Student: The binder covers a patch of helices, loops and strands on the nucleoside diphosphate kinase regulator from Solimonas, possibly just one domain of that protein.

The target sequence is: MSRALRPAPPLLIERGQYERLRAVALAALDALPELAGTLLDEIERATLVGADALPADVVALGRAVRYQDEASGAIRSVRVVLPHEADPATQRISVLTPVGAALIGLREAQRMPWTLNGETRVLSVLRVGELS

The starting binder, an 88-residue minibinder, is: DKNYDYELALLILNAIVAFIYKKELSEKSKEYIKRLMKRIYKILQESPAEVMLKKFEELRDEAIKEGNEDAVELLEKVIELIKNYLNQ

Predicted structure:
């Protein structure tokens, strides 16, 4: 039986965003313990950097990201945002979703395993930043 | 197609999270919704869109019987979202 076959990639998070992400996750523990727990697990393993040290090609709150679901080949463009900012009409997904939590802190070219419907899938970050 | 189901599941989760963060919920409603989420996760992981609609309608009907107005409001928003998705 397969276990975690691939270690999770390293994450980079700016210290101020880390504090906001942690506050959001802690506030969600009562009503959404599984989503909150997933997000906490990810951000607690991250390397924290100062605002001037976060590379432009790292997924961060509010940055545009284009990613691929490798199993299907599907390519999506989204912004990962705080829960109260989520808006599907403008492709803003909450960091408190499985995909949002998996993306935060990844760098371009990194791959991240995630699980949906008992199936482990891989997403890969194709681009971070505005696509114009 | 499984990508189709995953997109709807993400839309539903986004809507639920937004509702919980925007609404001032009582402790009773928070506890009800916490238990409801366990069932919602199973629905999202196992069901195609048409089956999701039916199962969410059953959850709404249960919430009506329980008299939890916050859960009814949440579930009606999710049901409307699914219906719009299916009409595309």
């Amino acid at each position: 039986m397969s276990r975690a076959l691939r270690p999770a990639p390293p994450l980079l998070i700016e210290r101020g965003q880390y504090e906001r992400l942690r506050a959001v996750a802690l506030a969600a523990l009562d009503a959404l313990p599984e989503l909150a727990g997933t997000l906490l697990d990810e951000i607690e393993r991250a390397t924290l950097v100062g605002a001037d040290a976060l590379p432009a090609d790292v997924v961060a709150l509010g940055r545009a990201v284009r990613y691929q679901d490798e199993a299907s080949g599907a390519i999506r463009s989204v912004r990962v945002v705080l829960p109260h900012e989520a808006d599907p009409a403008t492709q803003r997904i909450s960091v408190l979703t499985p995909v949002g939590a998996a993306l935060i802190g990844l760098r371009e070219a990194q791959r991240m395993p995630w699980t949906l419907n008992g199936e482990t899938r891989v997403l890969s970050v194709l681009r971070v930043g505005e696509l114009s | 197609d499984k990508n189709y189901d995953y997109e709807l599941a993400l839309l539903i989760l986004n809507a639920i999270v937004a509702f919980i963060y925007k609404k001032e919920l009582s402790e009773k409603s928070k506890e009800y919704i916490k238990r409801l989420m366990k069932r919602i996760y199973k629905i999202l992981q196992e069901s195609p869109a048409e089956v999701m609609l039916k199962k969410f309608e059953e959850l709404r009907d249960e919430a009506i019987k329980e008299g939890n107005e916050d859960a009814v409001e949440l579930l009606e928003k999710v049901i409307e979202l699914i219906k719009n998705y299916l009409n595309q």

How do the two meet?

Tutor: The binder's first helix runs across a largely nonpolar surface that includes target L32, P83, L96 and P98. Its second helix lies alongside, reaching from target D30 to N117. All the structures here are predictions, and every verdict on binding is computed from them rather than measured. Each round tests a binder mutation against the parent sequence, the best design so far.

Student: What does Y21F do, in the first helix?

Tutor: Computed binding goes up sharply. Y21 hydrogen-bonds to the backbone of target V24 and rests against A28, P83 and L96. F21 gives up that bond, keeps the other contacts and adds packing on V24 and A27. These neighbors are all nonpolar, so a ring without a hydroxyl probably settles among them more easily. F21 joins the parent sequence.

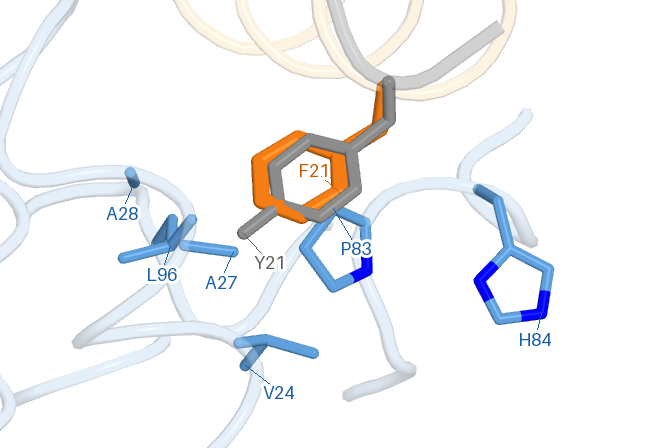
Y21F beside target V24, A28, P83 and L96, with the old side chain in gray, the new one in orange and target residues in blue. In every panel, a dashed line is a polar contact in that particular model; only those that persist from model to model count as bonds in the text.

Student: And V17T, a turn earlier?

Tutor: The calculation favors it, and it is carried forward. V17 touches target L32, P83 and L96. Threonine, similarly branched, keeps L32 and L96, lets go of P83 and hydrogen-bonds to S94. This spot seems to suit a side chain that is part nonpolar, part polar. Binder Y4 also gains a hydrogen bond to target E119, which may contribute.

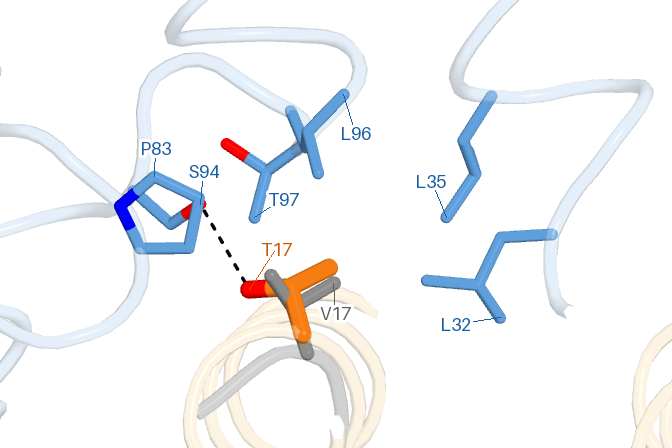
V17T with target L32, P83, S94 and L96.

Student: What about N14S?

Tutor: Computed binding holds about level, so the parent sequence stays. Serine preserves the hydrogen bond from N14 to the backbone of target S94 but loses the packing on T97. Binder K30 also leaves target D30. Apparently a smaller polar residue can do the job here.

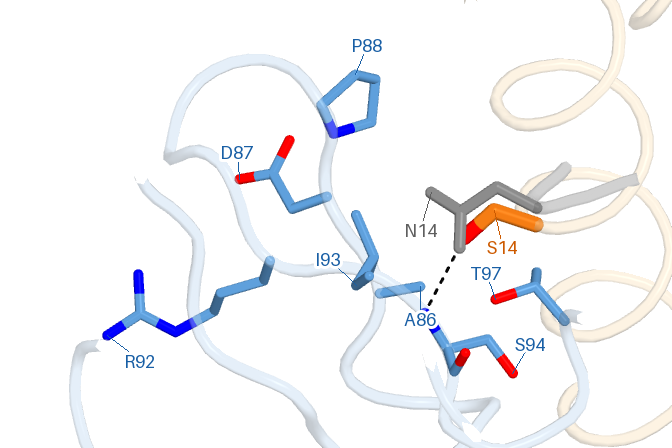
N14S near target I93, S94 and T97.

Student: And N14Q?

Tutor: By the model, that design is much less likely to bind. Glutamine still bonds to the S94 backbone, but leans on target I93 instead of T97. Farther off, binder Y4 loses its bond to E119, and Y6 its contact with L116. The longer side chain may nudge the helix out of place. N14 stays.

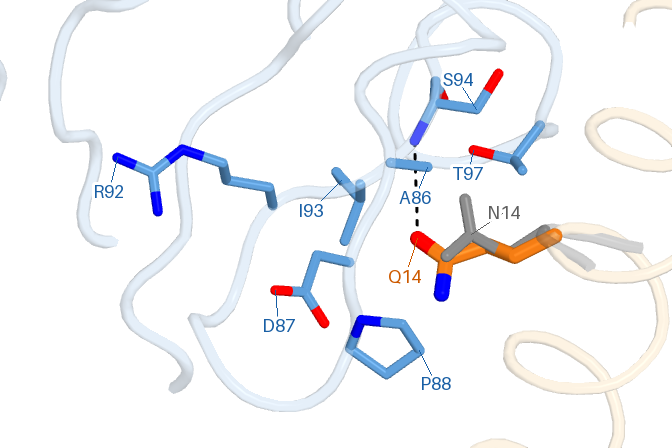
N14Q near target I93, S94 and T97.

Student: How does L44F fare, in the second helix?

Tutor: Computed binding goes up, and F44 enters the parent sequence. Leucine only grazes target N117, and phenylalanine only grazes L116 and N117. The new packing is elsewhere: binder Y41 against L116 and N117, and binder L10 against P98. The larger nonpolar side chain may therefore act indirectly, by seating its neighbors.

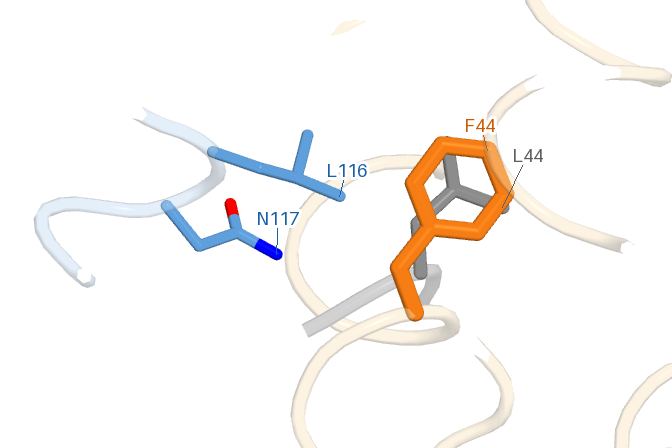
L44F beside target L116 and N117.

Student: What happens with E7D?

Tutor: The calculation has no real preference, and E7 is retained. Both acids form a salt bridge with target R76, which suggests that the charge pairing tolerates a shorter reach.

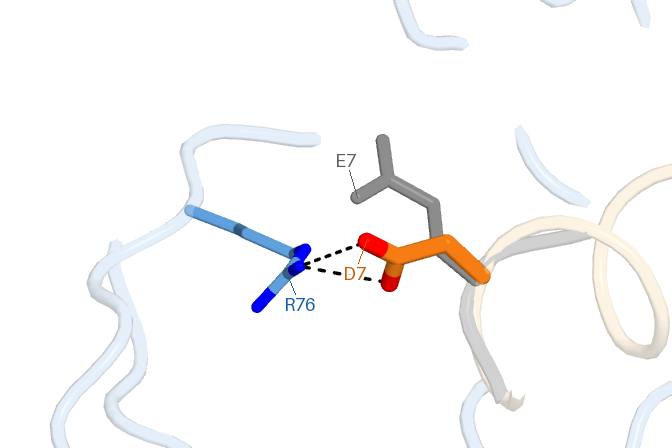
E7D opposite target R76.

Student: And I20L?

Tutor: It is disfavored by the calculation, so I20 remains. Isoleucine sits against target L32, and leucine adds A31. However, binder K30 loses D30 and A31, and Y6 loses W114. The different branching may shift how the helices sit, at a cost that outweighs the local gain.

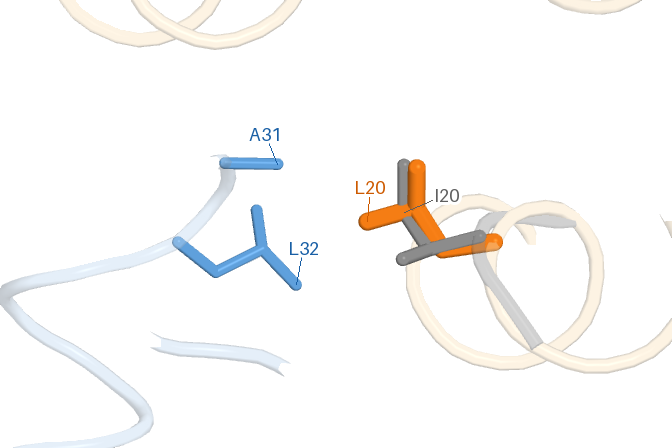
I20L with target A31 and L32.

Student: What does K22N do?

Tutor: Computed binding scarcely moves. Lysine lies against target H84, while asparagine both touches it and hydrogen-bonds to its backbone. A bond that replaces bonds to water often yields little, which may be the case here. The parent sequence keeps K22.

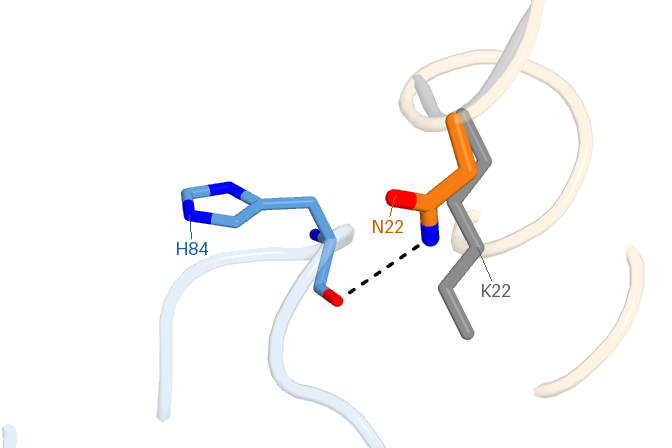
K22N next to target H84.

Student: What about F21Y, on the current parent sequence?

Tutor: That makes the design less likely to bind, by the model. F21 now nestles among target V24, A27, A28, P83, H84 and L96. Tyrosine retains only V24, P83 and H84, while binder Y6 loses W114 and L10 loses P98. As in the first round, the hydroxyl seems a poor match for this pocket. F21 stays.

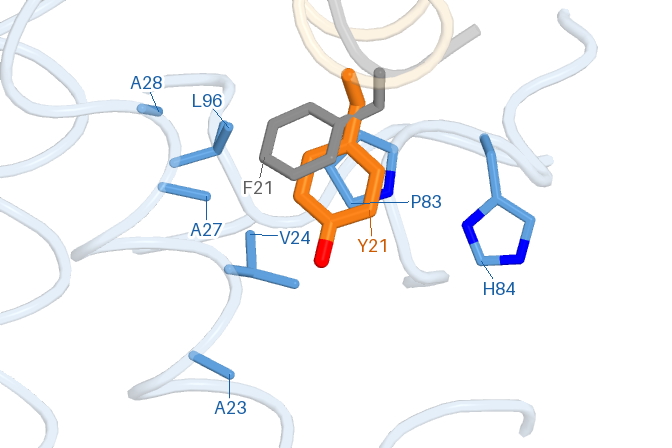
F21Y among target V24, A27, A28, P83, H84 and L96.

Student: And L13M?

Tutor: Computed binding drops steeply, and the mutation is discarded. L13 packs against target P98, whereas methionine merely brushes L35, T97 and P98. Binder L10 also loses P98, and N14 moves from T97 to I93. Leucine's branched end probably supports the proline ring better than a slender, flexible chain does.

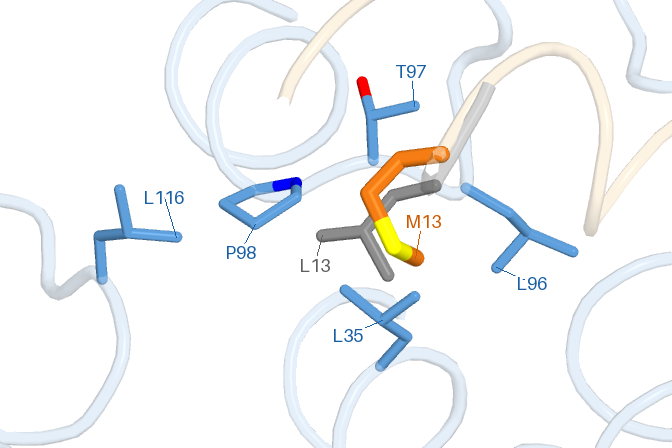
L13M near target L35, T97 and P98.

Student: How does N14L turn out?

Tutor: The calculation strongly disfavors it, leaving N14 in place. Leucine touches target A86, P88, I93 and S94, but gives up T97 and cannot hydrogen-bond through its side chain to the S94 backbone. Binder Y41 also loses L116. Taken with serine and glutamine, this suggests the position needs to be both polar and compact.

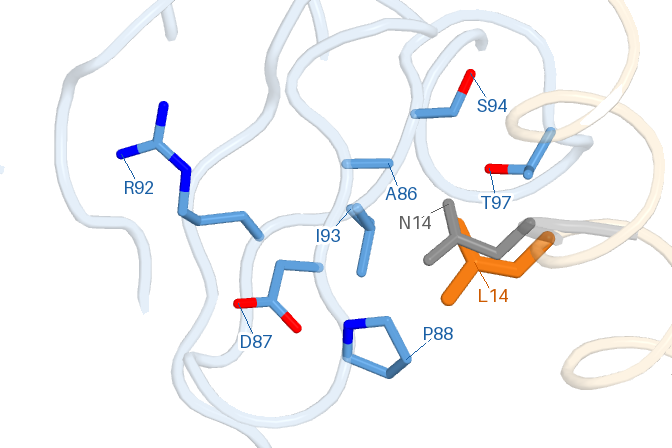
N14L among target A86, P88, I93, S94 and T97.

Student: What about K30Y, in the second helix?

Tutor: The design becomes far less likely to bind, by the model, so K30 is kept. Lysine rests on target D30 and A31, but tyrosine only on A31. Binder K34 leaves P33 for a salt bridge with D30, and E31 replaces E27 as the binder acid close to that aspartate. N14 again trades T97 for I93. Removing a positive charge from this acidic neighborhood may be the cost, though so much rearranges that the cause is uncertain.

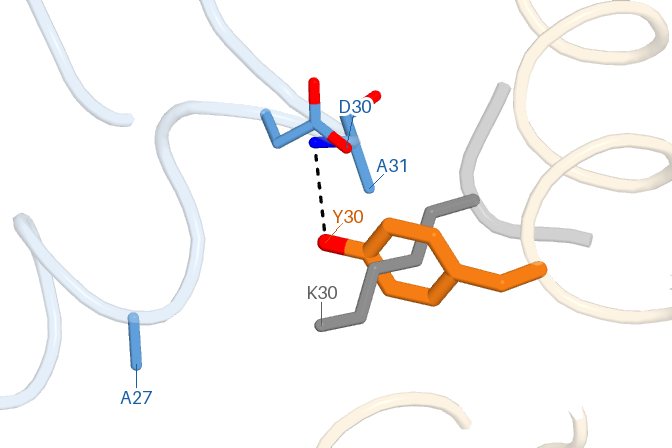
K30Y beside target D30 and A31.

Student: And L10F?

Tutor: Computed binding goes down, and L10 stays. Leucine fits against target P98, V99 and W114. Phenylalanine keeps V99 but exchanges the others for I93 and T97, as though the ring were too bulky for that niche and had to point elsewhere.

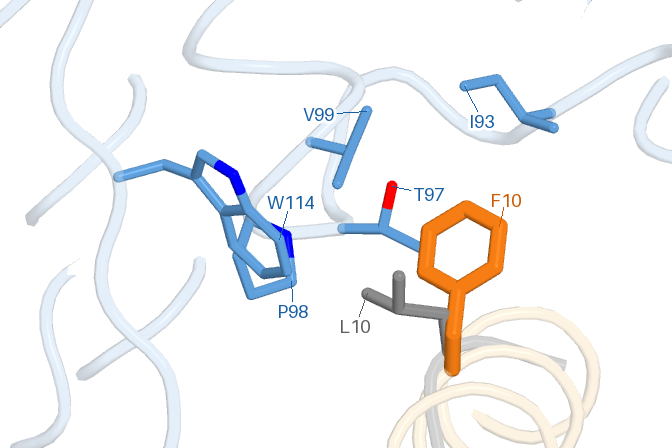
L10F with target I93, T97, P98, V99 and W114.

Student: What comes of F44H?

Tutor: It is heavily disfavored by the calculation. Histidine packs on target L116, which F44 only skims, yet binder Y6 loses R121 and L10 loses P98 and W114. Since both leucine and phenylalanine do better, nonpolar character seems to count for more than simply having a ring. F44 remains.

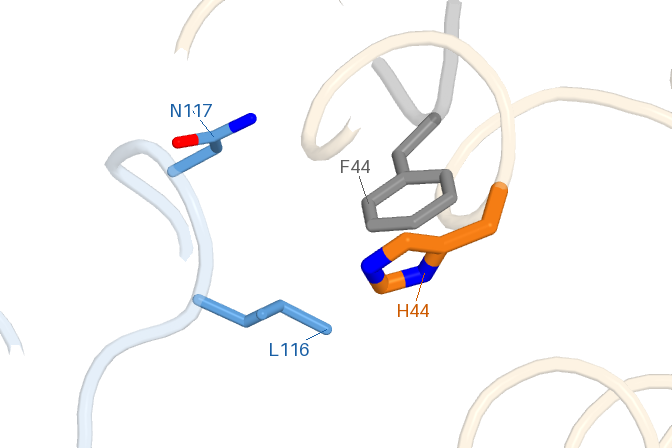
F44H beside target L116 and N117.

Student: And A18M?

Tutor: By the model, it is about as likely to bind as the parent sequence, which keeps A18. Alanine makes glancing contact with target P83 and A86. Methionine packs on A86, and binder I16 moves against L32. There is evidently room here, but filling it brings no predicted benefit.

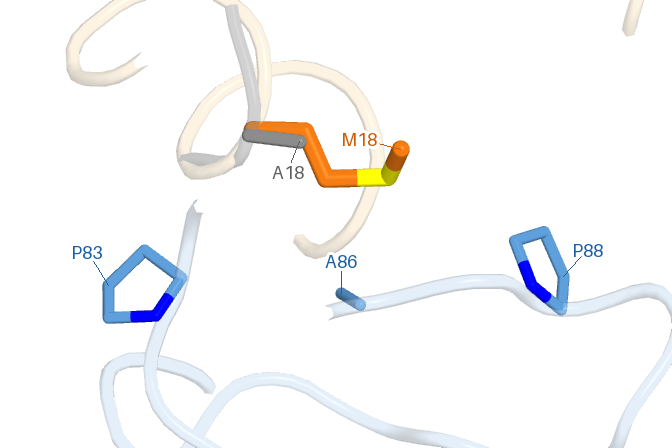
A18M near target P83, A86 and P88.

Student: What does I16L do?

Tutor: Computed binding falls a long way, so I16 is retained. Either residue makes only faint contact with target L32, and the contacts don't explain the result.

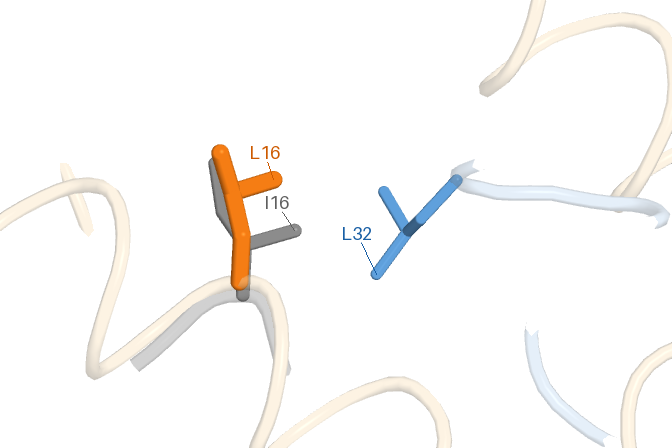
I16L near target L32.

Student: Which design is best overall?

Tutor: The one combining Y21F, V17T and L44F. It is much more likely to bind than the start, by the model, and its interface is predicted with confidence.

Its sequence is: DKNYDYELALLILNAITAFIFKKELSEKSKEYIKRLMKRIYKIFQESPAEVMLKKFEELRDEAIKEGNEDAVELLEKVIELIKNYLNQ

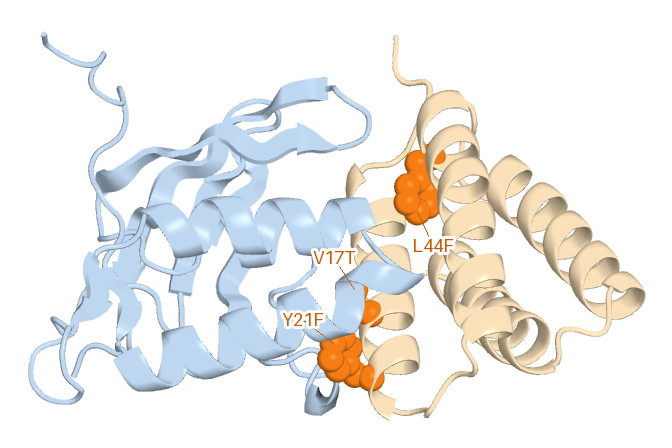
The whole final complex, with the target in pale blue, the binder in pale orange and the side chains that differ from the start as orange spheres.

Student: So what does this target want from a binder?

Tutor: The predictions favor a first helix with closely fitted nonpolar side chains. That means phenylalanine at 21 in the pocket of target V24, A28, P83 and L96, leucines at 10 and 13 against P98, and isoleucine at 20 against L32. Between them, threonine at 17 and a compact polar residue at 14 bond to target S94. An acid at 7 pairs with R76, and binder Y6 covers W114, L116 and R121, though Y6 itself is never varied.

On the second helix, the predictions favor lysine at 30 beside target D30, and phenylalanine at 44, next to where binder Y41 meets L116 and N117. Positions 18 and 22 tolerate the substitutions tried.

They argue against tyrosine at 21 or 30, glutamine or leucine at 14, phenylalanine at 10 and histidine at 44. Even conservative swaps at 13, 16 and 20 lower computed binding, and an added contact is no assurance of a predicted gain.